# Side-chain swaps at a minibinder's interface with an archaeal nucleotidyltransferase domain protein

## The starting interface

The starting design was a 92-residue minibinder that laid three of its helices against a nucleotidyltransferase domain protein from Archaea.

Target sequence: MDKKQVREIEWLLKKIKMKYRDAKILLFGSRARGDYLESSDYDLLVLSDDFENMPFRKRLDEIYELVDRAVNVEIICLTHKEFNKRRNELSIIKEIAKEGLVV

Starting binder sequence: MYIKDVLKYLLRFILSFDDKDIKSSKYYKVALEYYNRFVKEGEETVSEEEIFDIIYIAVKFIRKNSGLDSKDSQRLRRYLYDLFFELLEEEQ

Backbone model:
């Protein structure tokens, strides 16, 4: 794992792991590929069973409440079960699973 | 069917981007496969997960093409998701 790619957002990663005890976080997109600009988004996939039975809109509300600093992040929230299912189907998650780096 | 009409327009919008980097994107390829399924082949049902994918791709490309900031793109993504969720409920 290359810590330099997420140094700017380590504070956010810690807050996510504190709120969602089983969280597994994948970095994807240009920063995972290494072809990013300073202004590029941090694309994060957060996996947690705490999202079970939680509508996607509520997941967005909860996760973005943790983003209390000016930073370019885009965050996807799935359960582990949803991730495992969708990575085997036509989906953006299939593409994310190919390039994602656990952080 | 109202939700499929909105999905058709959104998918056509996604595929209308003429940016080289957008067109070579793996997300553009996913959108094209959704277009083939839902528009050309006329698949009748769409899942919440598929709607999420389509909205995610649309907002991602809007952000790249327009310079929409991260906060406003999150608001747009949530707004579109809420709209589609309401449409799904009305058809049931």
């Amino acid at each position: 794992m290359d810590k330099k790619q997420v140094r700017e957002i380590e504070w956010l990663l810690k807050k996510i792991k504190m709120k969602y005890r089983d969280a597994k976080i994948l970095l994807f997109g240009s920063r995972a590929r290494g072809d990013y600009l300073e202004s590029s988004d941090y694309d994060l996939l957060v996996l947690s069973d705490d999202f079970e039975n939680m509508p996607f809109r509520k997941r967005l509300d909860e996760i973005y409440e943790l983003v209390d600093r000016a930073v370019n992040v885009e965050i996807i929230c799935l359960t582990h079960k949803e991730f495992n299912k969708r990575r085997n189907e036509l989906s953006i998650i299939k593409e994310i699973a190919k390039e994602g780096l656990v952080v | 069917m109202y939700i499929k009409d909105v999905l058709k327009y959104l998918l056509r919008f996604i595929l209308s981007f003429d940016d080289k980097d957008i067109k070579s994107s793996k997300y553009y390829k996913v959108a094209l496969e959704y277009y083939n399924r839902f528009v050309k082949e006329g698949e009748e049902t769409v899942s919440e997960e598929e709607i999420f994918d389509i909205i995610y791709i649309a907002v991602k490309f809007i952000r790249k093409n327009s310079g929409l900031d991260s906060k406003d793109s999150q608001r747009l993504r949530r707004y579109l998701y809420d709209l589609f969720f309401e449409l799904l409920e009305e058809e049931q």

Binder helix 3 rested on target Leu90, Ser91, Ile92 and Glu95. Helix 4 covered target Phe28, Phe56, Ile76 and Ile92 and formed salt bridges with Arg86, Asp41, Asp43 and Glu74. Helix 5 ran from the target backbone at Val73 and Ile75 to the helix bearing Arg57, Asp61 and Tyr64.

All structures and outcomes here were computed, not measured, with binding predicted from a model's score for the interface. Each candidate carried two swaps in the binder and was compared with the working design, the best found up to that point.

## Around target Ile92 and Glu74

Asp53→Thr with Ser73→Phe ranked far worse than the starting design. In helix 4, Asp53 had formed a salt bridge with target Arg86, packed against Ser91 and Ile92, and hydrogen-bonded to the Ile92 backbone. The uncharged threonine only grazed Ile92, and the binder shifted position. Phe73, in helix 5, made as little contact with target Glu74 as serine had.

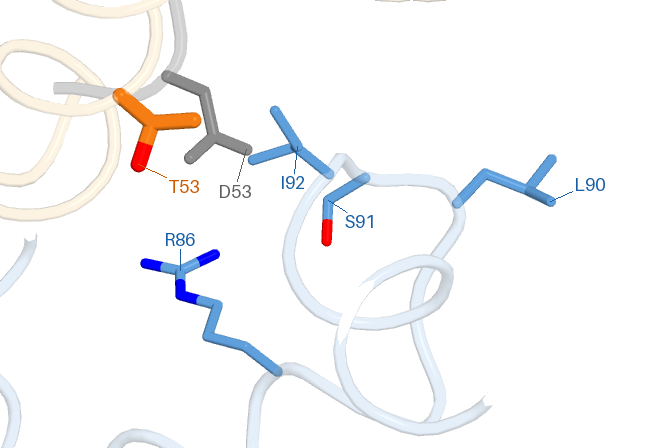
Asp53→Thr beside target Arg86 and Ile92, with the old side chain gray, the new one orange and target residues blue. Here and below, any dashes link polar atoms that lie close in one sampled model; the text follows the consensus of the predictions, so the two can differ.

Tyr27→Phe with Gln74→Arg was far superior by the score and became the working design. Without the hydroxyl, the helix 3 ring added target Ile96 to its contact with Ile92, as suits a nonpolar patch. In helix 5, Arg74 still lay against target Tyr64 but also donated hydrogen bonds to the backbone of Val71 and Val73. Either swap could have supplied the gain.

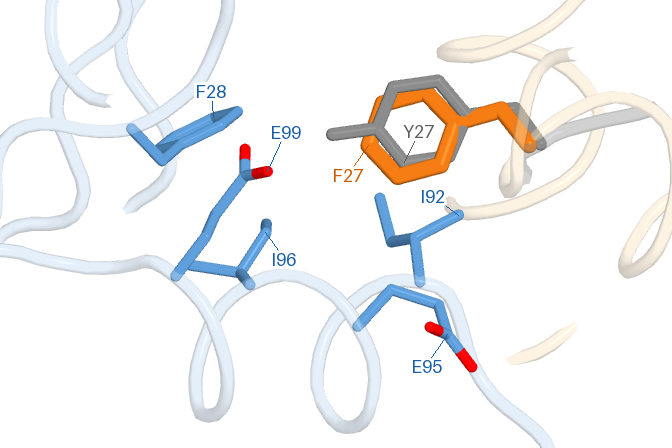
Tyr27→Phe near target Phe28, Ile92 and Ile96.

Glu33→Gln with Ser73→His ranked worse and was dropped. Gln33, in helix 3, kept the contact with target Leu90, and His73 gained a hydrogen bond to target Glu74. However, binder Phe27 lost target Ile96 and binder Arg74 lost its bond to the Val73 backbone, which may have outweighed the addition.

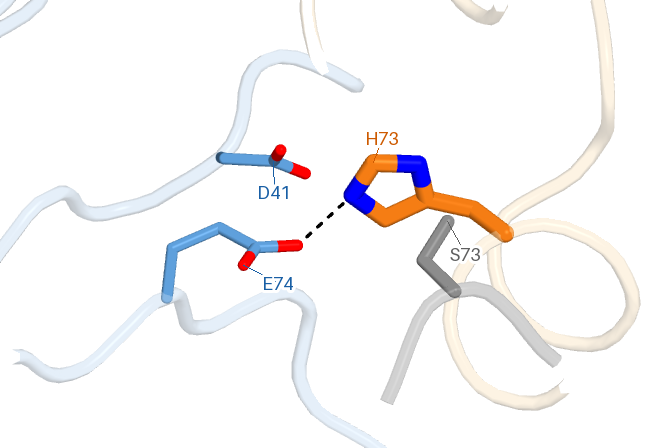
Ser73→His near target Asp41 and Glu74.

Lys26→Pro with Phe52→Glu was predicted to be advantageous, and both were carried forward. Pro26 touched target Glu95, as lysine had, while Glu52 in helix 4 kept target Phe56 but gave up Ile76. Binder Phe27 now also reached target Phe28 and Glu95. The rigid proline may have helped seat its neighbour, although its effect was not isolated.

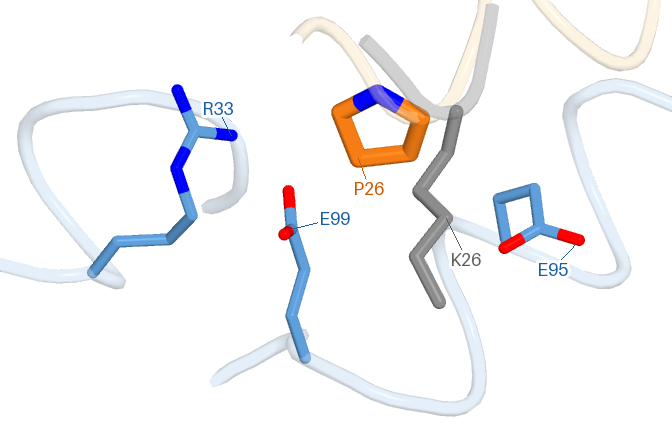
Lys26→Pro near target Glu95 and Glu99.

Phe27→Gln with Glu52→Asp was far inferior by the score. The ring had lain against target Phe28, Ile92, Glu95 and Ile96, whereas the polar glutamine found no stable partner. Because Asp52 still touched target Phe56, the vacated hydrophobic patch was the likelier cause.

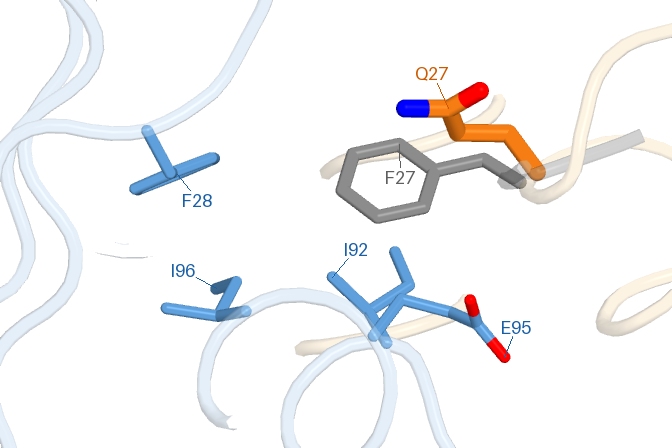
Phe27→Gln beside target Phe28, Ile92, Glu95 and Ile96.

## The target strands and their flanks

Ser70→Tyr with Arg77→Tyr, both in helix 5, was expected to reduce affinity greatly. Tyr70 made more contact than serine, packing against target Asn72 and Val73 and bonding to the Val73 backbone. Tyr77 kept target Leu60 but lacked arginine's hydrogen bond to the Ile75 backbone. That loss, together with the positive charge, may have mattered more than the added packing.

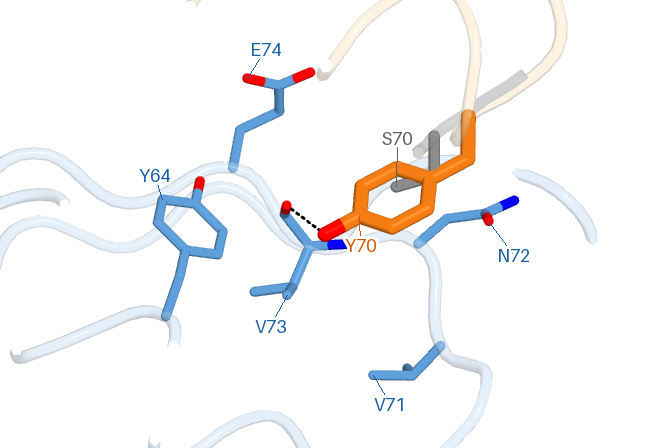
Ser70→Tyr near target Asn72, Val73 and Glu74.

Asp53→Thr with Arg77→Asp ranked far worse, and the model could not place the binder with confidence. No new contacts could therefore be read. The swaps removed the side chains that had tied the binder to target Arg86 and to the backbone of Ile92 and Ile75, plausibly loosening two helices at once.

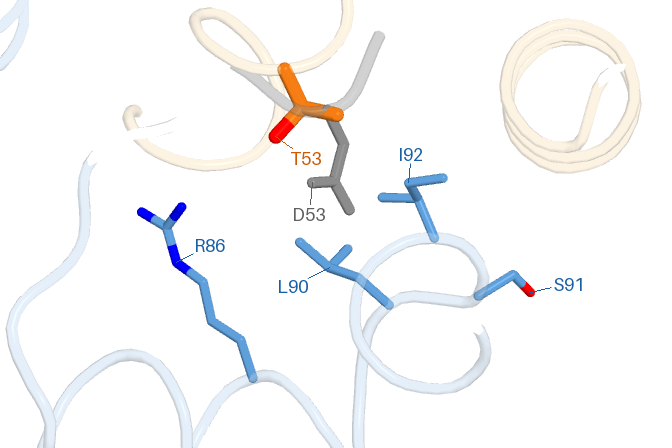
Asp53→Thr with target Arg86, Ser91 and Ile92.

Phe27→Gly with Lys60→Arg was predicted to be highly damaging. In helix 4, Arg60 preserved lysine's salt bridges to target Asp41 and Asp43 and added packing against Asp41 and Glu74. Glycine, lacking a side chain, hardly reached target Ile92, again implicating the loss of the ring.

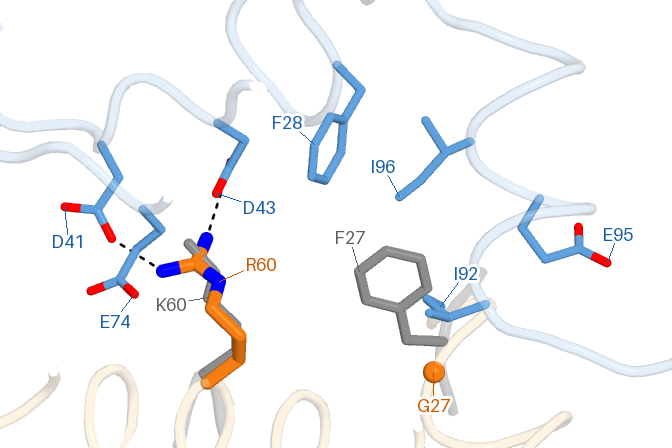
Lys60→Arg and Phe27→Gly with target Asp41, Asp43, Phe28 and Ile92.

Glu33→Asp with Arg78→Tyr was predicted to be tolerated, ranking about level, and the working design was retained. Asp33 still met target Leu90. In helix 5, Arg78 had paired with target Asp61 but sat close to the like-charged Arg57. Tyrosine packed against target Arg57 and Leu60 and hydrogen-bonded to Asp61 and the Leu60 backbone. These contacts and the relief of repulsion may have offset the lost salt bridge.

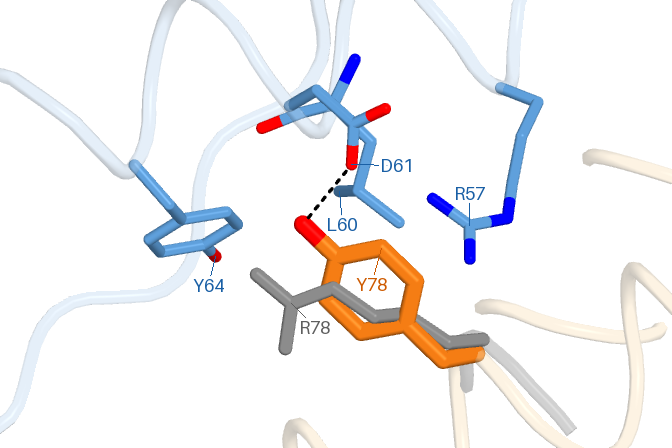
Arg78→Tyr among target Arg57, Leu60 and Asp61.

## Target Glu95, Phe56 and Arg86

Pro26→Phe with Glu33→Trp ranked far worse. Phe26 extended beyond target Glu95 to Leu90 and Lys94, while Trp33 stayed on Leu90. Binder Phe27, however, lost target Phe28, Glu95 and Ile96, suggesting that the added bulk on helix 3 had displaced it.

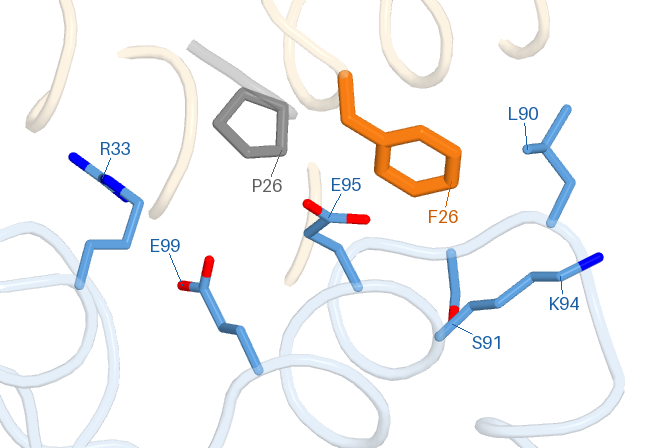
Pro26→Phe near target Leu90, Lys94 and Glu95.

Glu52→Ser with Tyr81→Leu was superior by the score and became the working design. Ser52 kept the contact with target Phe56, and Leu81 in helix 5 kept Arg57 while releasing Phe56. Further along, binder Ser70 bonded to the target Val73 backbone and binder Ser73 to target Glu74. The smaller side chains may have let the helices settle, but their own contacts did not explain the gain.

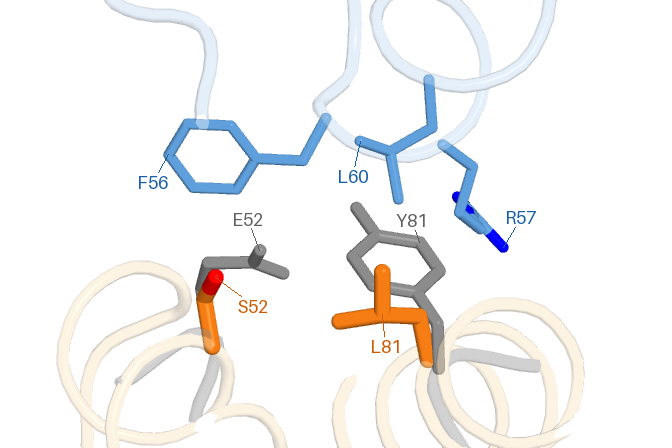
Tyr81→Leu and Glu52→Ser near target Phe56, Arg57 and Leu60.

Asp53→Ser with Tyr56→Asp was far inferior by the score and yielded no reliable binding arrangement. Tyr56, in helix 4, had covered target Phe28, Ile76 and Ile92 and hydrogen-bonded to Asp43. An aspartate would be expected to suit neither those nonpolar residues nor the nearby acid, and Ser53 could not form a salt bridge with target Arg86.

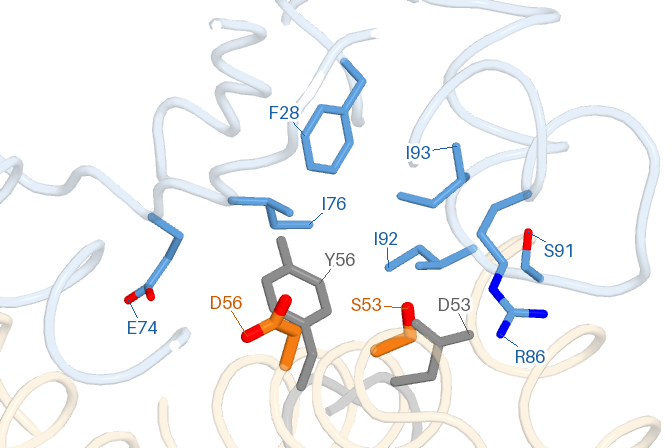
Tyr56→Asp and Asp53→Ser with target Phe28, Ile76, Arg86 and Ile92.

Glu49→Ile with Ser70→Leu was expected to reduce affinity sharply. Ile49, in helix 4, still packed against target Phe56 and Arg86, but the backbone hydrogen bond to Arg86 disappeared. Leu70 kept target Asn72 but lost the bond to the Val73 backbone. Both positions had lost a polar link, although the earlier Tyr70 had made that Val73 bond in a candidate that also ranked poorly.

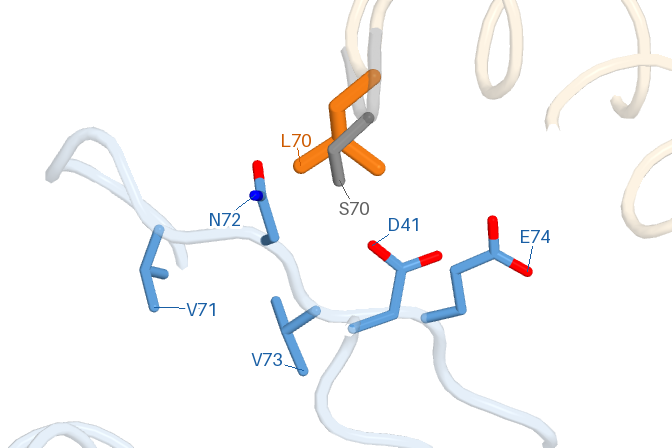
Ser70→Leu near target Val71, Asn72 and Val73.

## The Leu90 loop and the central surface

Val30→Ser with Ser73→Phe ranked far worse. In helix 3, valine had rested on target Ser91, which serine only brushed, and binder Tyr34 lost its packing and backbone hydrogen bond with target Leu90. Phe73 lay against target Glu74 but could not replace serine's hydrogen bond. Either loss could have contributed.

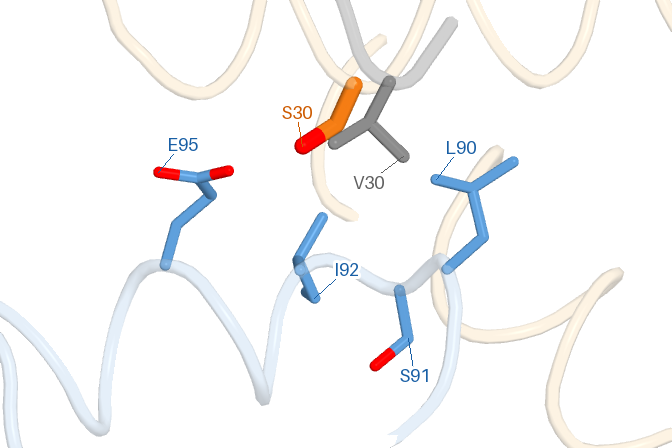
Val30→Ser beside target Leu90, Ser91 and Ile92.

Arg77→Lys with Leu81→Phe was inferior by the score. Lys77 retained target Leu60 and the Ile75 backbone, adding a hydrogen bond to Tyr64 and a salt bridge to Glu74. Phe81 traded target Arg57 for Phe56 and Leu60. Meanwhile, binder Ser70, Ser73 and Arg74 lost their hydrogen bonds to target Val73 and Glu74, perhaps the price of those gains.

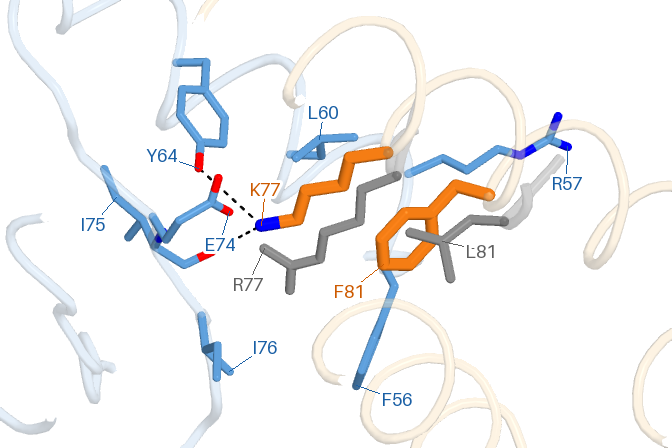
Arg77→Lys and Leu81→Phe near target Phe56, Leu60, Glu74 and Ile75.

Tyr56→Leu with Phe85→Glu was predicted to be damaging. Leu56 kept target Ile76 and Ile92 and touched Glu74, but lost Phe28 and the hydrogen bond to Asp43. In helix 5, Glu85 exchanged packing against target Phe56 and Arg57 for a salt bridge to Arg57. The new charge pair apparently did not make up for two missing rings.

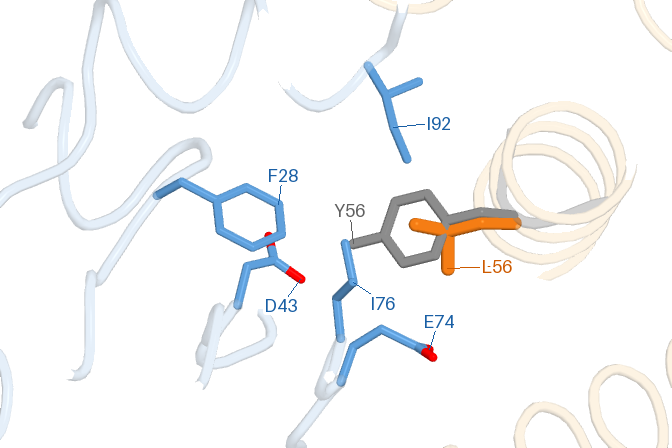
Tyr56→Leu among target Phe28, Asp43, Ile76 and Ile92.

Val30→Ile with Arg63→Lys ranked worse. Ile30 added target Leu90 and Glu95 to its Ser91 contact, and Lys63 in helix 4 paired with target Glu74 as well as Asp41. Yet binder Phe27 lost target Glu95 and Ile96, and binder Ser70 lost its bond to the Val73 backbone. The larger isoleucine may have crowded the ring.

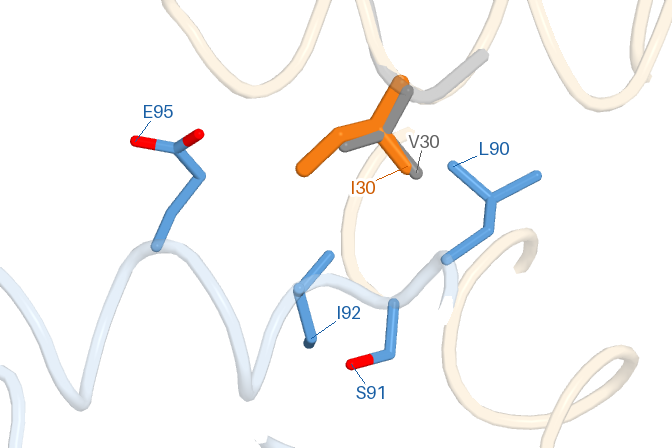
Val30→Ile beside target Leu90, Ser91 and Glu95.

## The resulting interface

The best design overall was the one produced by Glu52→Ser with Tyr81→Leu. It differed from the start by Lys26→Pro, Tyr27→Phe, Phe52→Ser, Gln74→Arg and Tyr81→Leu, ranked far better, and had a confidently predicted interface.

Final binder sequence: MYIKDVLKYLLRFILSFDDKDIKSSPFYKVALEYYNRFVKEGEETVSEEEISDIIYIAVKFIRKNSGLDSKDSRRLRRYLLDLFFELLEEEQ

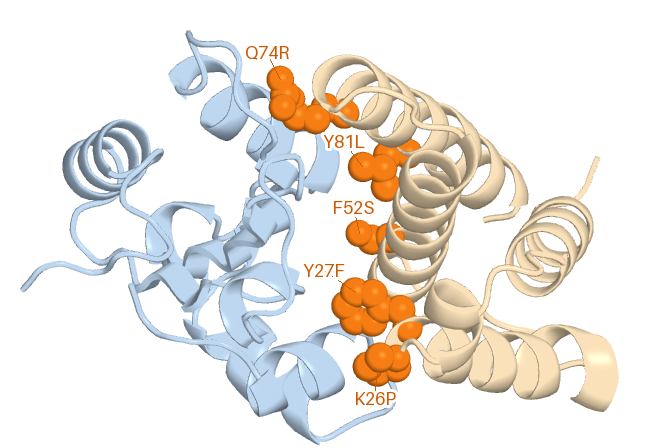
The whole final complex, with the target pale blue, the binder pale orange and side chains that differ from the start as orange spheres.

Because the swaps came in pairs, preferences at single positions remained inferences. The predictions favored aromatic cover for the target's hydrophobic patch, with binder Phe27 on Phe28, Ile92 and Ile96, and binder Tyr56 on Phe28, Ile76 and Ile92. They also favored aspartate at binder position 53, facing target Arg86 and the Ile92 backbone; every candidate that replaced it ranked far worse.

Along helix 5, the favored arrangement used small serines at binder positions 70 and 73 and arginines at 74 and 77 to hydrogen-bond with target Glu74 and the backbone of Val73 and Ile75. Basic residues at binder positions 60 and 63 complemented target Asp41 and Asp43. Near target Phe56 and Arg57, binder Ser52 and Leu81 sufficed alongside Phe85, and position 78 accommodated arginine or tyrosine.

The predictions disfavored removing the rings at binder positions 27 and 56, replacing Asp53 or Arg77, and adding bulk at 26, 30, 70 or 73. Extra contacts at a swapped residue often came with a lower rank, particularly when Phe27 or the hydrogen bonds to the target strand were disturbed.